# Reading a Binder Through Its Substitutions: A Minibinder Against a Bacterial Response Regulator

The most distinctive residue of the site is F107, an aromatic side chain in a loop of the target, flanked by P106 and N108, with K105 one place further back. The target is a two-component system response regulator from the Bacteroidota/Chlorobiota group, a member of a family that relays signals in bacteria. Around F107, the site combines several kinds of chemistry. The target's helix residues L12, I14, M16, L17, L18 and F21 offer hydrophobic surface, S13 and N20 offer polar groups, and E11, K24, K105 and E110 carry charge.

Target sequence: MKKKILVIDDELSIRMLLENFLSKSYEVLTRNDGMEGIRFLEEGNMPDLIVADIQMPNMDGYDFIKNIRASGFFRDIPLVMLSGIESSQEKVKCLKLGANDYMVKPFNPEELAIRIELLLARK

The binder is a 64-residue minibinder whose first two helices hold most of the positions changed below.

Starting binder sequence: PDVERVLRQMKEAINAGAPYRDTMEVLQKLIGLFDSEEDKERIREFMREYRRRHEREERRRARQ

Backbone model:
């Protein structure tokens, strides 16, 4: 049974690119904003890893990290954050809030897949 | 969805190293998500340009 990746990004092209590429190795589930991502988790769906954009409508990525890490059910799910801004301060902020990794857009999907594989192997 | 924004993001992914076959598959799927024939044709034109670029690059590698 394939590991499950939840992808949260409001950009259609990003969701489709990641779904197409990652579906070779994973079950990929997509949502278009952080509140929909939280609702998906609260409905009892447990992904093995989450990829989420920091720049999301309705709930920014920092609040998303905080919500996940505050949950007794979801706090251990690995988080990879995507950002359109290259900033070491923002990267440090994400990691301090509990994200496991941080990647800057535009990115190579092959690189993201390697980072996902490494995070899932540590479990 | 705005076709020009989508194609800009796809171009950025291509330039970042997204694989040709996977990227073409996504572009083909994107056509079905737009209602406007003008938008669909814009995607097809982008795909033709990308294919020509890829074929030129493949010919150069075959000569090395």
């Amino acid at each position: 049974m394939k590991k499950k990746i939840l992808v949260i990004d409001d950009e259609l092209s990003i969701r489709m690119l990641l779904e197409n590429f990652l579906s070779k190795s994973y079950e990929v589930l997509t949502r278009n904003d952080g509140m929909e991502g939280i609702r998906f988790l609260e409905e009892g769906n447990m992904p093995d890893l989450i990829v989420a954009d920091i720049q999301m409508p309705n709930m920014d990525g920092y609040d998303f990290i905080k919500n996940i890490r505050a949950s007794g059910f979801f706090r251990d799910i690995p988080l990879v954050m995507l950002s359109g801004i290259e900033s070491s301060q923002e990267k440090v902020k994400c990691l301090k809030l509990g994200a496991n990794d941080y990647m800057v857009k535009p990115f190579n999907p092959e690189e993201l897949a390697i980072r996902i594989e490494l995070l899932l192997a540590r479990k | 969805p705005d076709v020009e924004r989508v194609l800009r993001q796809m171009k950025e992914a291509i330039n970042a190293g997204a694989p040709y076959r996977d990227t073409m598959e996504v572009l083909q799927k994107l056509i079905g998500l737009f209602d406007s024939e003008e938008d669909k044709e814009r995607i097809r034109e982008f795909m033709r340009e990308y294919r020509r670029r890829h074929e030129r690059e493949e010919r150069r590698r075959a000569r090395q």

No laboratory measurement supports any of what follows: the structures and the binding outcomes alike were computed. At the outset, the modelling gave no trustworthy placement of the starting binder on the target, so its contacts could not be read. Each step below was compared with the parent sequence, meaning the best design up to that point.

## Step 1: A to T at position 16

Position 16 lies in helix 1 of the binder. The substitution replaced a very small side chain with a larger one carrying a hydroxyl group. Binding with T at position 16 was predicted to worsen, so the parent sequence kept A16. Neither version had a reliable placement, so no contact explains the result. The added bulk and polarity may have been unwelcome, but that is only an inference.

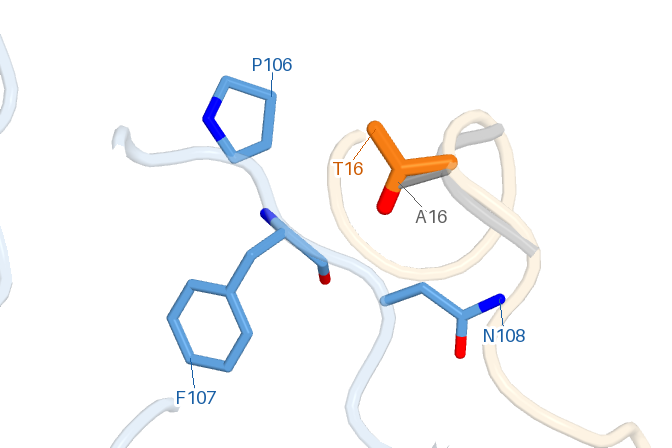
Close-up of A to T at position 16, with the old side chain in gray, the new one in orange and target residues P106, F107 and N108 in blue. These views use one predicted model apiece and draw its polar contacts as dashes; the description keeps to bonds found in a majority of the models.

## Step 2: L to I at position 30

Position 30 lies in helix 2. Leucine and isoleucine are both hydrophobic and equal in size, differing only in where the side chain branches. Binding to the target after this substitution was predicted to be about unchanged, tentatively, and the parent sequence kept L30. The model still gave no dependable contacts. The similarity of the two side chains is a plausible reason for so small an effect.

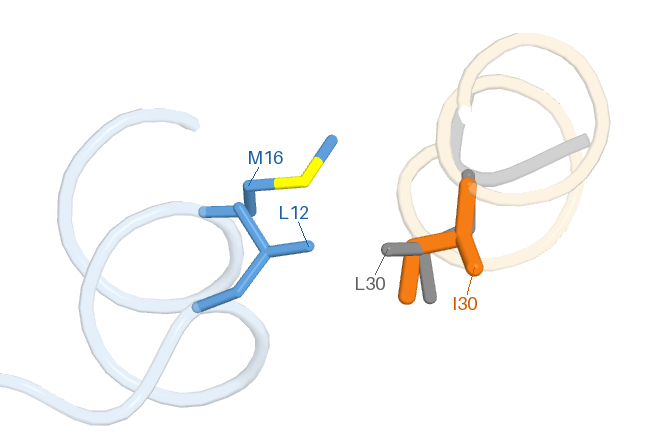
Close-up of L to I at position 30, with target residues L12 and M16.

## Step 3: L to K at position 30

The same helix 2 position was then given a long, positively charged side chain in place of the hydrophobic one. Lysine here was predicted to disfavor binding to the target, and L30 stayed in the parent sequence. With no reliable pose before or after, the cause could not be traced to a particular target residue. The outcome suggests only that a positive charge was a poor exchange for leucine in this background.

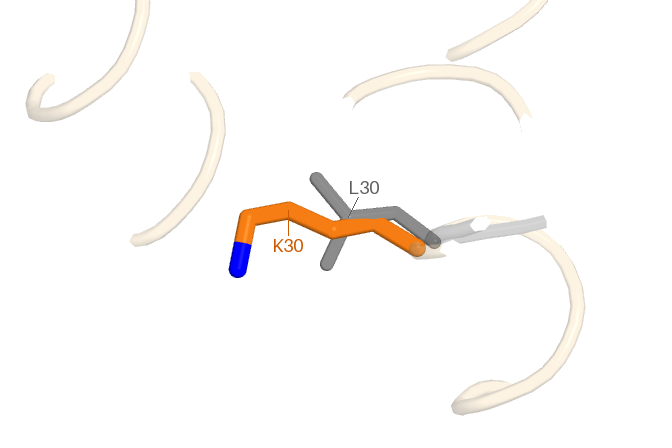
Close-up of L to K at position 30, with the old binder laid onto the new pose and no target residue close enough to be drawn.

## Step 4: Q to M at position 9

Position 9 is in helix 1. Glutamine and methionine are similar in length, but glutamine is polar and methionine is largely hydrophobic. Binding with M at position 9 was predicted to hold at about the same level, and the parent sequence kept Q9. The model did not show what either side chain touched with any confidence, so the result says little about which chemistry the target prefers here.

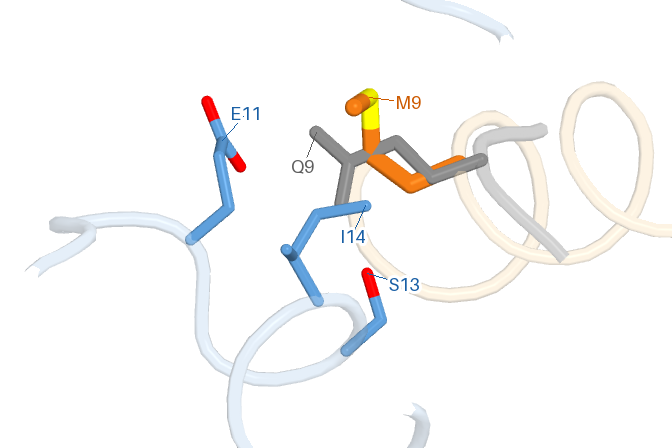
Close-up of Q to M at position 9, with target residues E11, S13 and I14.

## Step 5: V to L at position 26

Position 26 is in helix 2. This substitution kept the side chain hydrophobic but made it larger. Binding to the target after V to L was predicted to be reduced, tentatively, and V26 was retained. No trustworthy contacts were available for comparison. Since hydrophobic character was preserved, size or shape may have mattered.

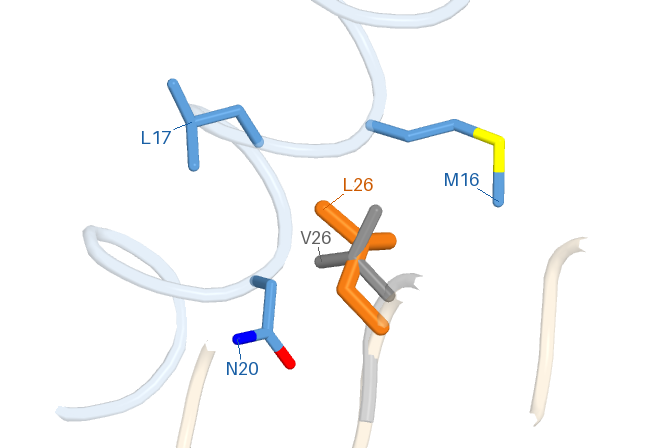
Close-up of V to L at position 26, with target residues M16, L17 and N20.

## Step 6: R to K at position 5 and E to Q at position 25

Two substitutions were made together. In helix 1, R to K at position 5 kept a positive charge. In helix 2, E to Q at position 25 removed a negative charge but left a polar side chain of similar size. The pair was predicted to have a neutral influence on binding to the target, and neither change was carried forward. Without a dependable pose, the contacts could not show whether both were harmless or whether two small effects cancelled.

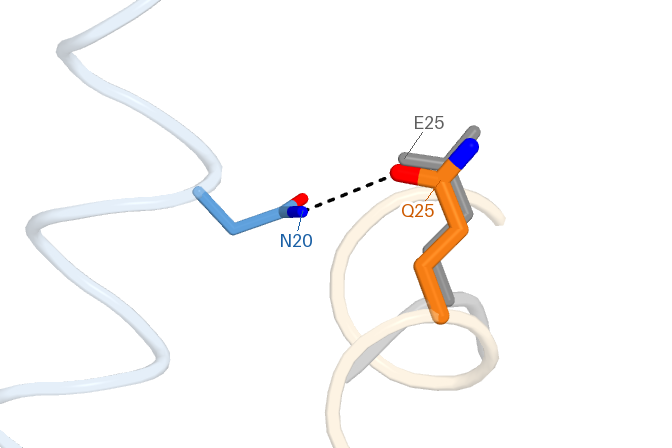
Close-up of E to Q at position 25, with target residue N20.

## Step 7: V to A at position 26

Position 26 was revisited, this time with a smaller hydrophobic side chain. Binding with A at position 26 was predicted to worsen, and the parent sequence again kept V26. The placement remained unreliable, but the comparison is still useful: the larger leucine and the smaller alanine both ranked below valine. An intermediate size may therefore suit this position.

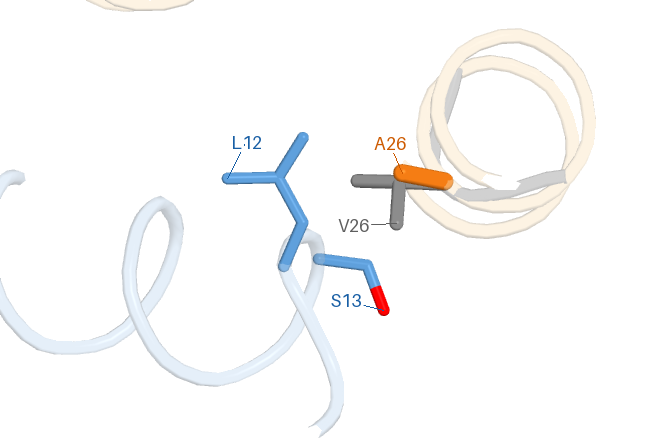
Close-up of V to A at position 26, with the old binder laid onto the new pose and target residues L12 and S13.

## Step 8: L to D at position 30

Here the leucine in helix 2 was replaced by a short side chain with a negative charge. Binding to the target after L to D was predicted to be reduced, tentatively, so L30 stayed. No confident contacts were available. Aspartate gives up leucine's hydrophobic surface and has little reach with which to find a polar partner, which may be why it ranked lower.

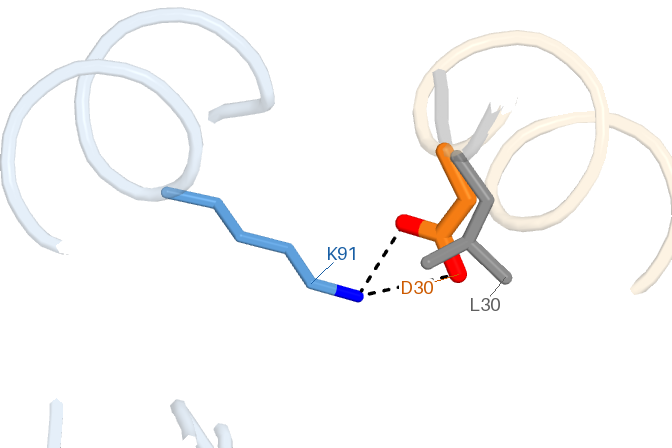
Close-up of L to D at position 30, with the old binder laid onto the new pose and target residue K91.

## Step 9: E to M at position 58

Position 58 is in helix 3. The substitution exchanged a negatively charged side chain for an uncharged, mostly hydrophobic one. It was predicted to have a neutral influence on binding to the target, and E58 was kept. The model gave no reliable contact for either residue. One reading is that this position has little to do with the interface, but the evidence is thin.

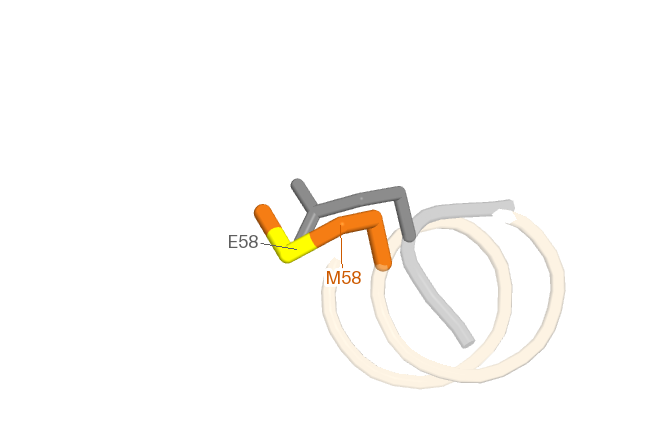
Close-up of E to M at position 58, with no target residue close enough to be drawn.

## Step 10: A to W at position 13

Position 13 is in helix 1. The substitution replaced one of the smallest side chains with the largest, a broad aromatic ring system. Binding with W at position 13 was predicted to improve by a large margin, and W13 entered the parent sequence.

The model now gave a confident placement. W13 rested against the target's I14, L17, K105, P106 and F107, joining helix residues to the loop around F107. A large aromatic surface suits such a mostly hydrophobic patch, which probably accounts for much of the predicted gain.

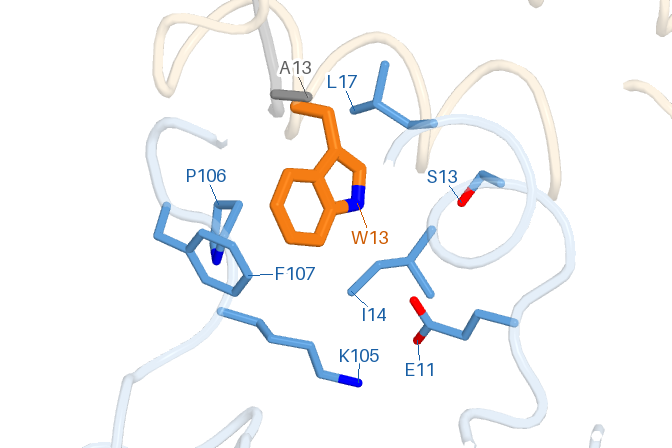
Close-up of A to W at position 13, with target residues E11, S13, I14, L17, K105, P106 and F107.

## Step 11: A to Q at position 16 and D to M at position 22

This step combined a larger, polar side chain at position 16 in helix 1 with the replacement of a negatively charged one by methionine at position 22 in helix 2. Binding to the target after the pair was predicted to be strongly reduced, tentatively, and both substitutions were dropped.

In the parent sequence, A16 sat against the target's P106 and F107. D22 hydrogen-bonded to N20, lay against F21 and formed a salt bridge with K24. With both changes the confident placement disappeared, so no new contacts could be compared. Methionine cannot form a salt bridge, which may have contributed, but the pair does not separate its effect from that of Q16.

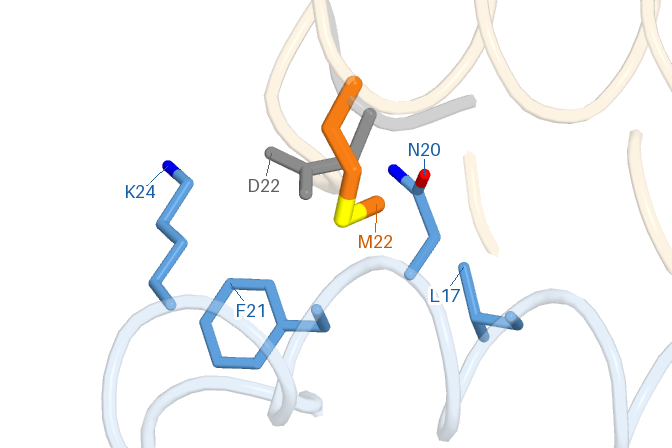
Close-up of D to M at position 22, with target residues L17, N20, F21 and K24.

## Step 12: R to K at position 5 and T to V at position 23

In helix 1, position 5 again changed from one positively charged residue to another. In helix 2, position 23 lost a hydroxyl group and became more hydrophobic. Together the substitutions were predicted to favor binding to the target, and both K5 and V23 were carried forward.

The contacts offer little explanation. Neither R5 nor K5 held a lasting contact with the target, while T23 and V23 each made only slight contact with L17. The predicted gain belongs to the pair and cannot be assigned to either member.

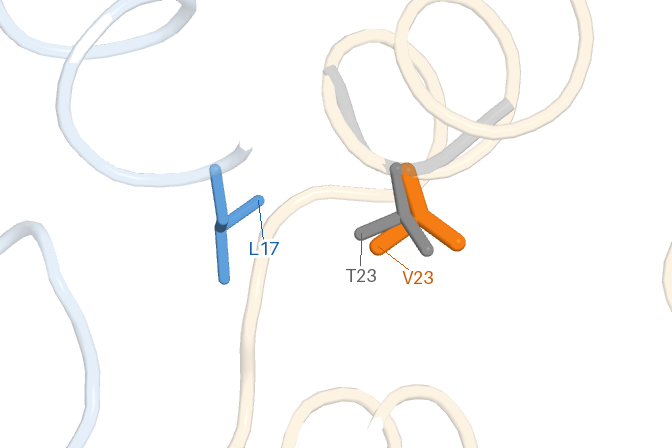
Close-up of T to V at position 23, with target residue L17.

## Step 13: L to H at position 30

Position 30 returned, now with a confident pose to examine. Histidine is more polar than leucine and has a ring. Binding with H at position 30 was predicted to worsen, so the parent sequence kept L30.

L30 had rested against the target's L12 and M16, whereas H30 kept only M16. The binder's L33 also lost its contact with M16. Hydrophobic contact was given up and H30 gained no polar partner in return, a reasonable explanation for the lower ranking.

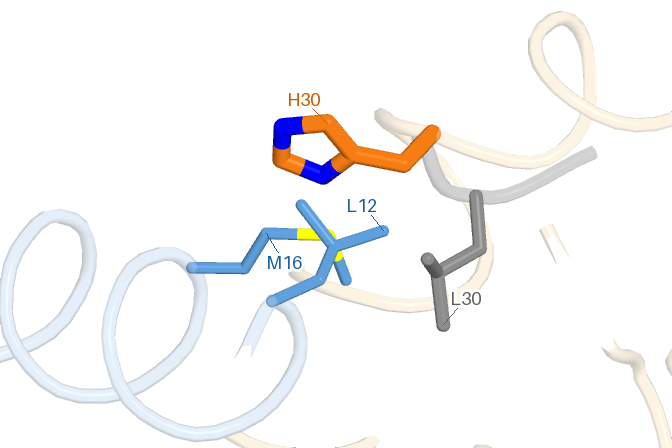
Close-up of L to H at position 30, with target residues L12 and M16.

## Step 14: W to S at position 13

This substitution exchanged the large aromatic side chain in helix 1 for a small polar one. Binding to the target after W to S was predicted to be strongly reduced, tentatively, and W13 remained.

W13 had covered parts of I14, L17, K105, P106 and F107. S13 of the binder made only slight contact with I14, L17 and P106. Serine has neither the size nor the aromatic surface to replace tryptophan here, which fits the large predicted loss.

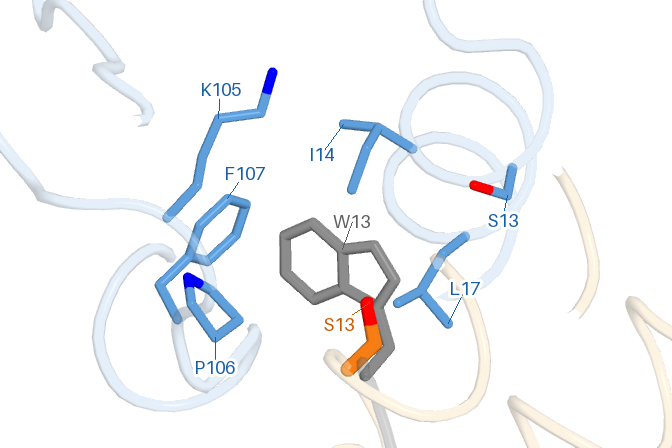
Close-up of W to S at position 13, with target residues S13, I14, L17, K105, P106 and F107.

## Step 15: M to I at position 10

Position 10, in helix 1, changed from a long, flexible hydrophobic side chain to a shorter, branched one. The substitution was predicted to disfavor binding to the target, and M10 was kept.

The contacts do not explain why. Both M10 and I10 rested against the target's S13, and W13 of the binder even gained contact with P109. An added contact did not bring a better predicted outcome.

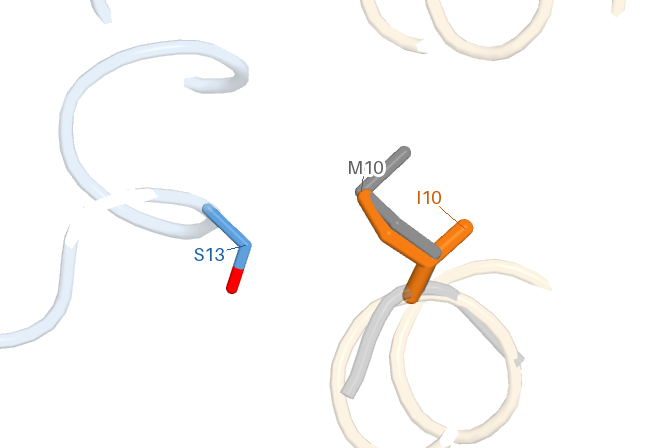
Close-up of M to I at position 10, with target residue S13.

## Step 16: L to E at position 30

Position 30 now received a negatively charged side chain longer than aspartate. Binding with E at position 30 was predicted to improve, and E30 joined the parent sequence.

L30 had touched the target's L12 and M16. E30 gave up L12, kept M16 and gained a hydrogen bond to S13. Elsewhere, Q9 gained a hydrogen bond to E11, W13 reached L18 and K29 settled against M16, while P19 lost contact with E110. The new polar contact at S13 may have repaid the hydrophobic contact lost at L12, something histidine had not done.

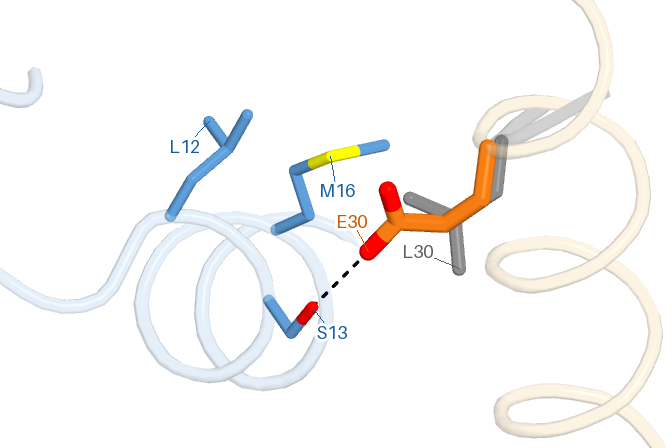
Close-up of L to E at position 30, with target residues L12, S13 and M16.

## Step 17: Q to E at position 28 and L to K at position 33

Both substitutions fell in helix 2. One introduced a negative charge at position 28, and the other replaced leucine with a positively charged lysine at position 33. Binding to the target after the pair was predicted to be strongly reduced, tentatively, and neither was kept.

Position 28 had no lasting target contact before or after. At position 33, L33 had made slight contact with L12 and M16, while K33 lay more fully against both, and A18 of the binder gained contact with L17. More contact thus accompanied a worse prediction. Placing lysine's charge near hydrophobic residues may have been costly, though a contribution from E28 cannot be excluded.

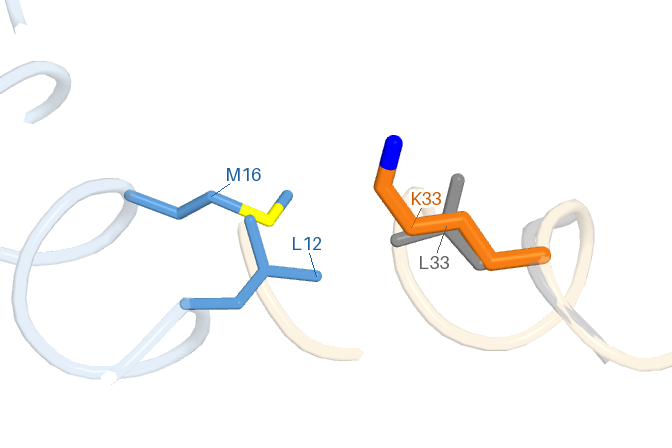
Close-up of L to K at position 33, with target residues L12 and M16.

## Step 18: K to L at position 5

At position 5 in helix 1, the positively charged side chain was replaced by a hydrophobic one. The substitution was predicted to disfavor binding to the target strongly, so K5 stayed.

In the parent sequence, K5 formed a salt bridge with the target's E11. L5 only grazed E11, K105 and P106, and the binder shifted on the target. W13 lost its contacts with I14 and K105. Q9 exchanged its hydrogen bond to E11 for one to the backbone of F107, along with contacts to I14 and P106. Leucine cannot pair with the negative charge of E11, a likely reason for the predicted loss.

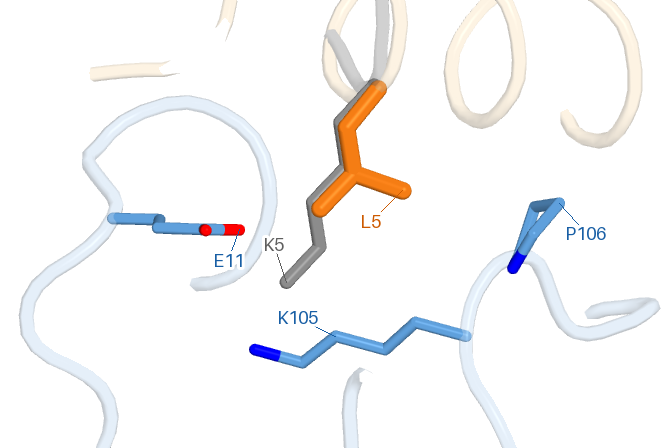
Close-up of K to L at position 5, with the old binder laid onto the new pose and target residues E11, K105 and P106.

## Step 19: E to Q at position 25 and E to F at position 30

Two negatively charged residues in helix 2 were replaced together, one by polar glutamine and the other by aromatic phenylalanine. Binding with this pair was predicted to worsen by a large margin, and neither substitution was carried forward.

Q25 kept the hydrogen bond to the target's N20. F30 lay against L12, S13 and M16 but lost the hydrogen bond E30 had made to S13. K5 also lost its salt bridge with E11, and W13 lost L18, while P1 and Q9 gained contacts. Phenylalanine's hydrophobic surface may not have made up for the lost polar interactions, but the pair leaves the separate effects unresolved.

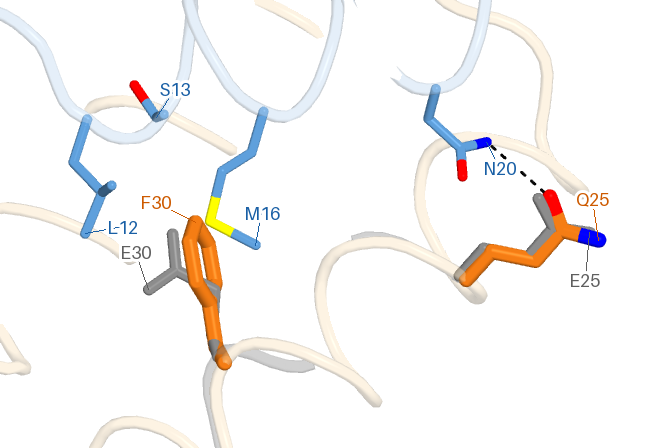
Close-up of E to F at position 30 and E to Q at position 25, with target residues L12, S13, M16 and N20.

## The Resulting Design

The best design overall was the parent sequence established by L to E at position 30. It differs from the starting binder by K5, W13, V23 and E30, and its binding was predicted to be far better.

Final binder sequence: PDVEKVLRQMKEWINAGAPYRDVMEVLQKEIGLFDSEEDKERIREFMREYRRRHEREERRRARQ

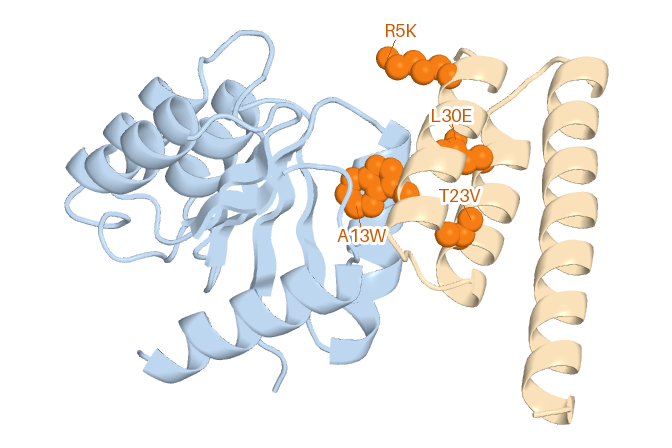
The whole final complex, with the target in pale blue, the binder in pale orange and the side chains that differ from the start shown as orange spheres.

## What This Target Wants from a Binder

The predictions favor a large aromatic side chain at position 13, where tryptophan covers the hydrophobic patch around I14, L17, L18, P106 and F107. Alanine and serine both ranked far lower. Beside it, position 16 appears to favor a small residue: threonine ranked worse, and glutamine did so as part of a pair.

Charge and polarity matter around this patch. Position 5 favors lysine over leucine, in keeping with its salt bridge to E11. At position 30, glutamate ranked best, combining a hydrogen bond to S13 with contact to M16. Lysine, aspartate and histidine ranked below leucine, although lysine and aspartate were tried before a confident pose existed, and phenylalanine was tried only in a pair.

At position 26, valine was favored over both leucine and alanine, and in the final model it meets M16, L17 and N20. D22 is worth keeping for its contacts with N20, F21 and K24, though its importance was tested only in combination. E25 and K29 both hydrogen-bond to N20. Glutamine preserved that bond at position 25, while K29 was never varied.

The predictions advise against shrinking W13, removing the charge of K5, or placing lysine at position 33, the last with some doubt because it came with a second change. They also caution against counting contacts alone: several substitutions gained contacts and still ranked worse. What they favor is a broad aromatic anchor, surrounded by polar and charged side chains matched to their partners on the target.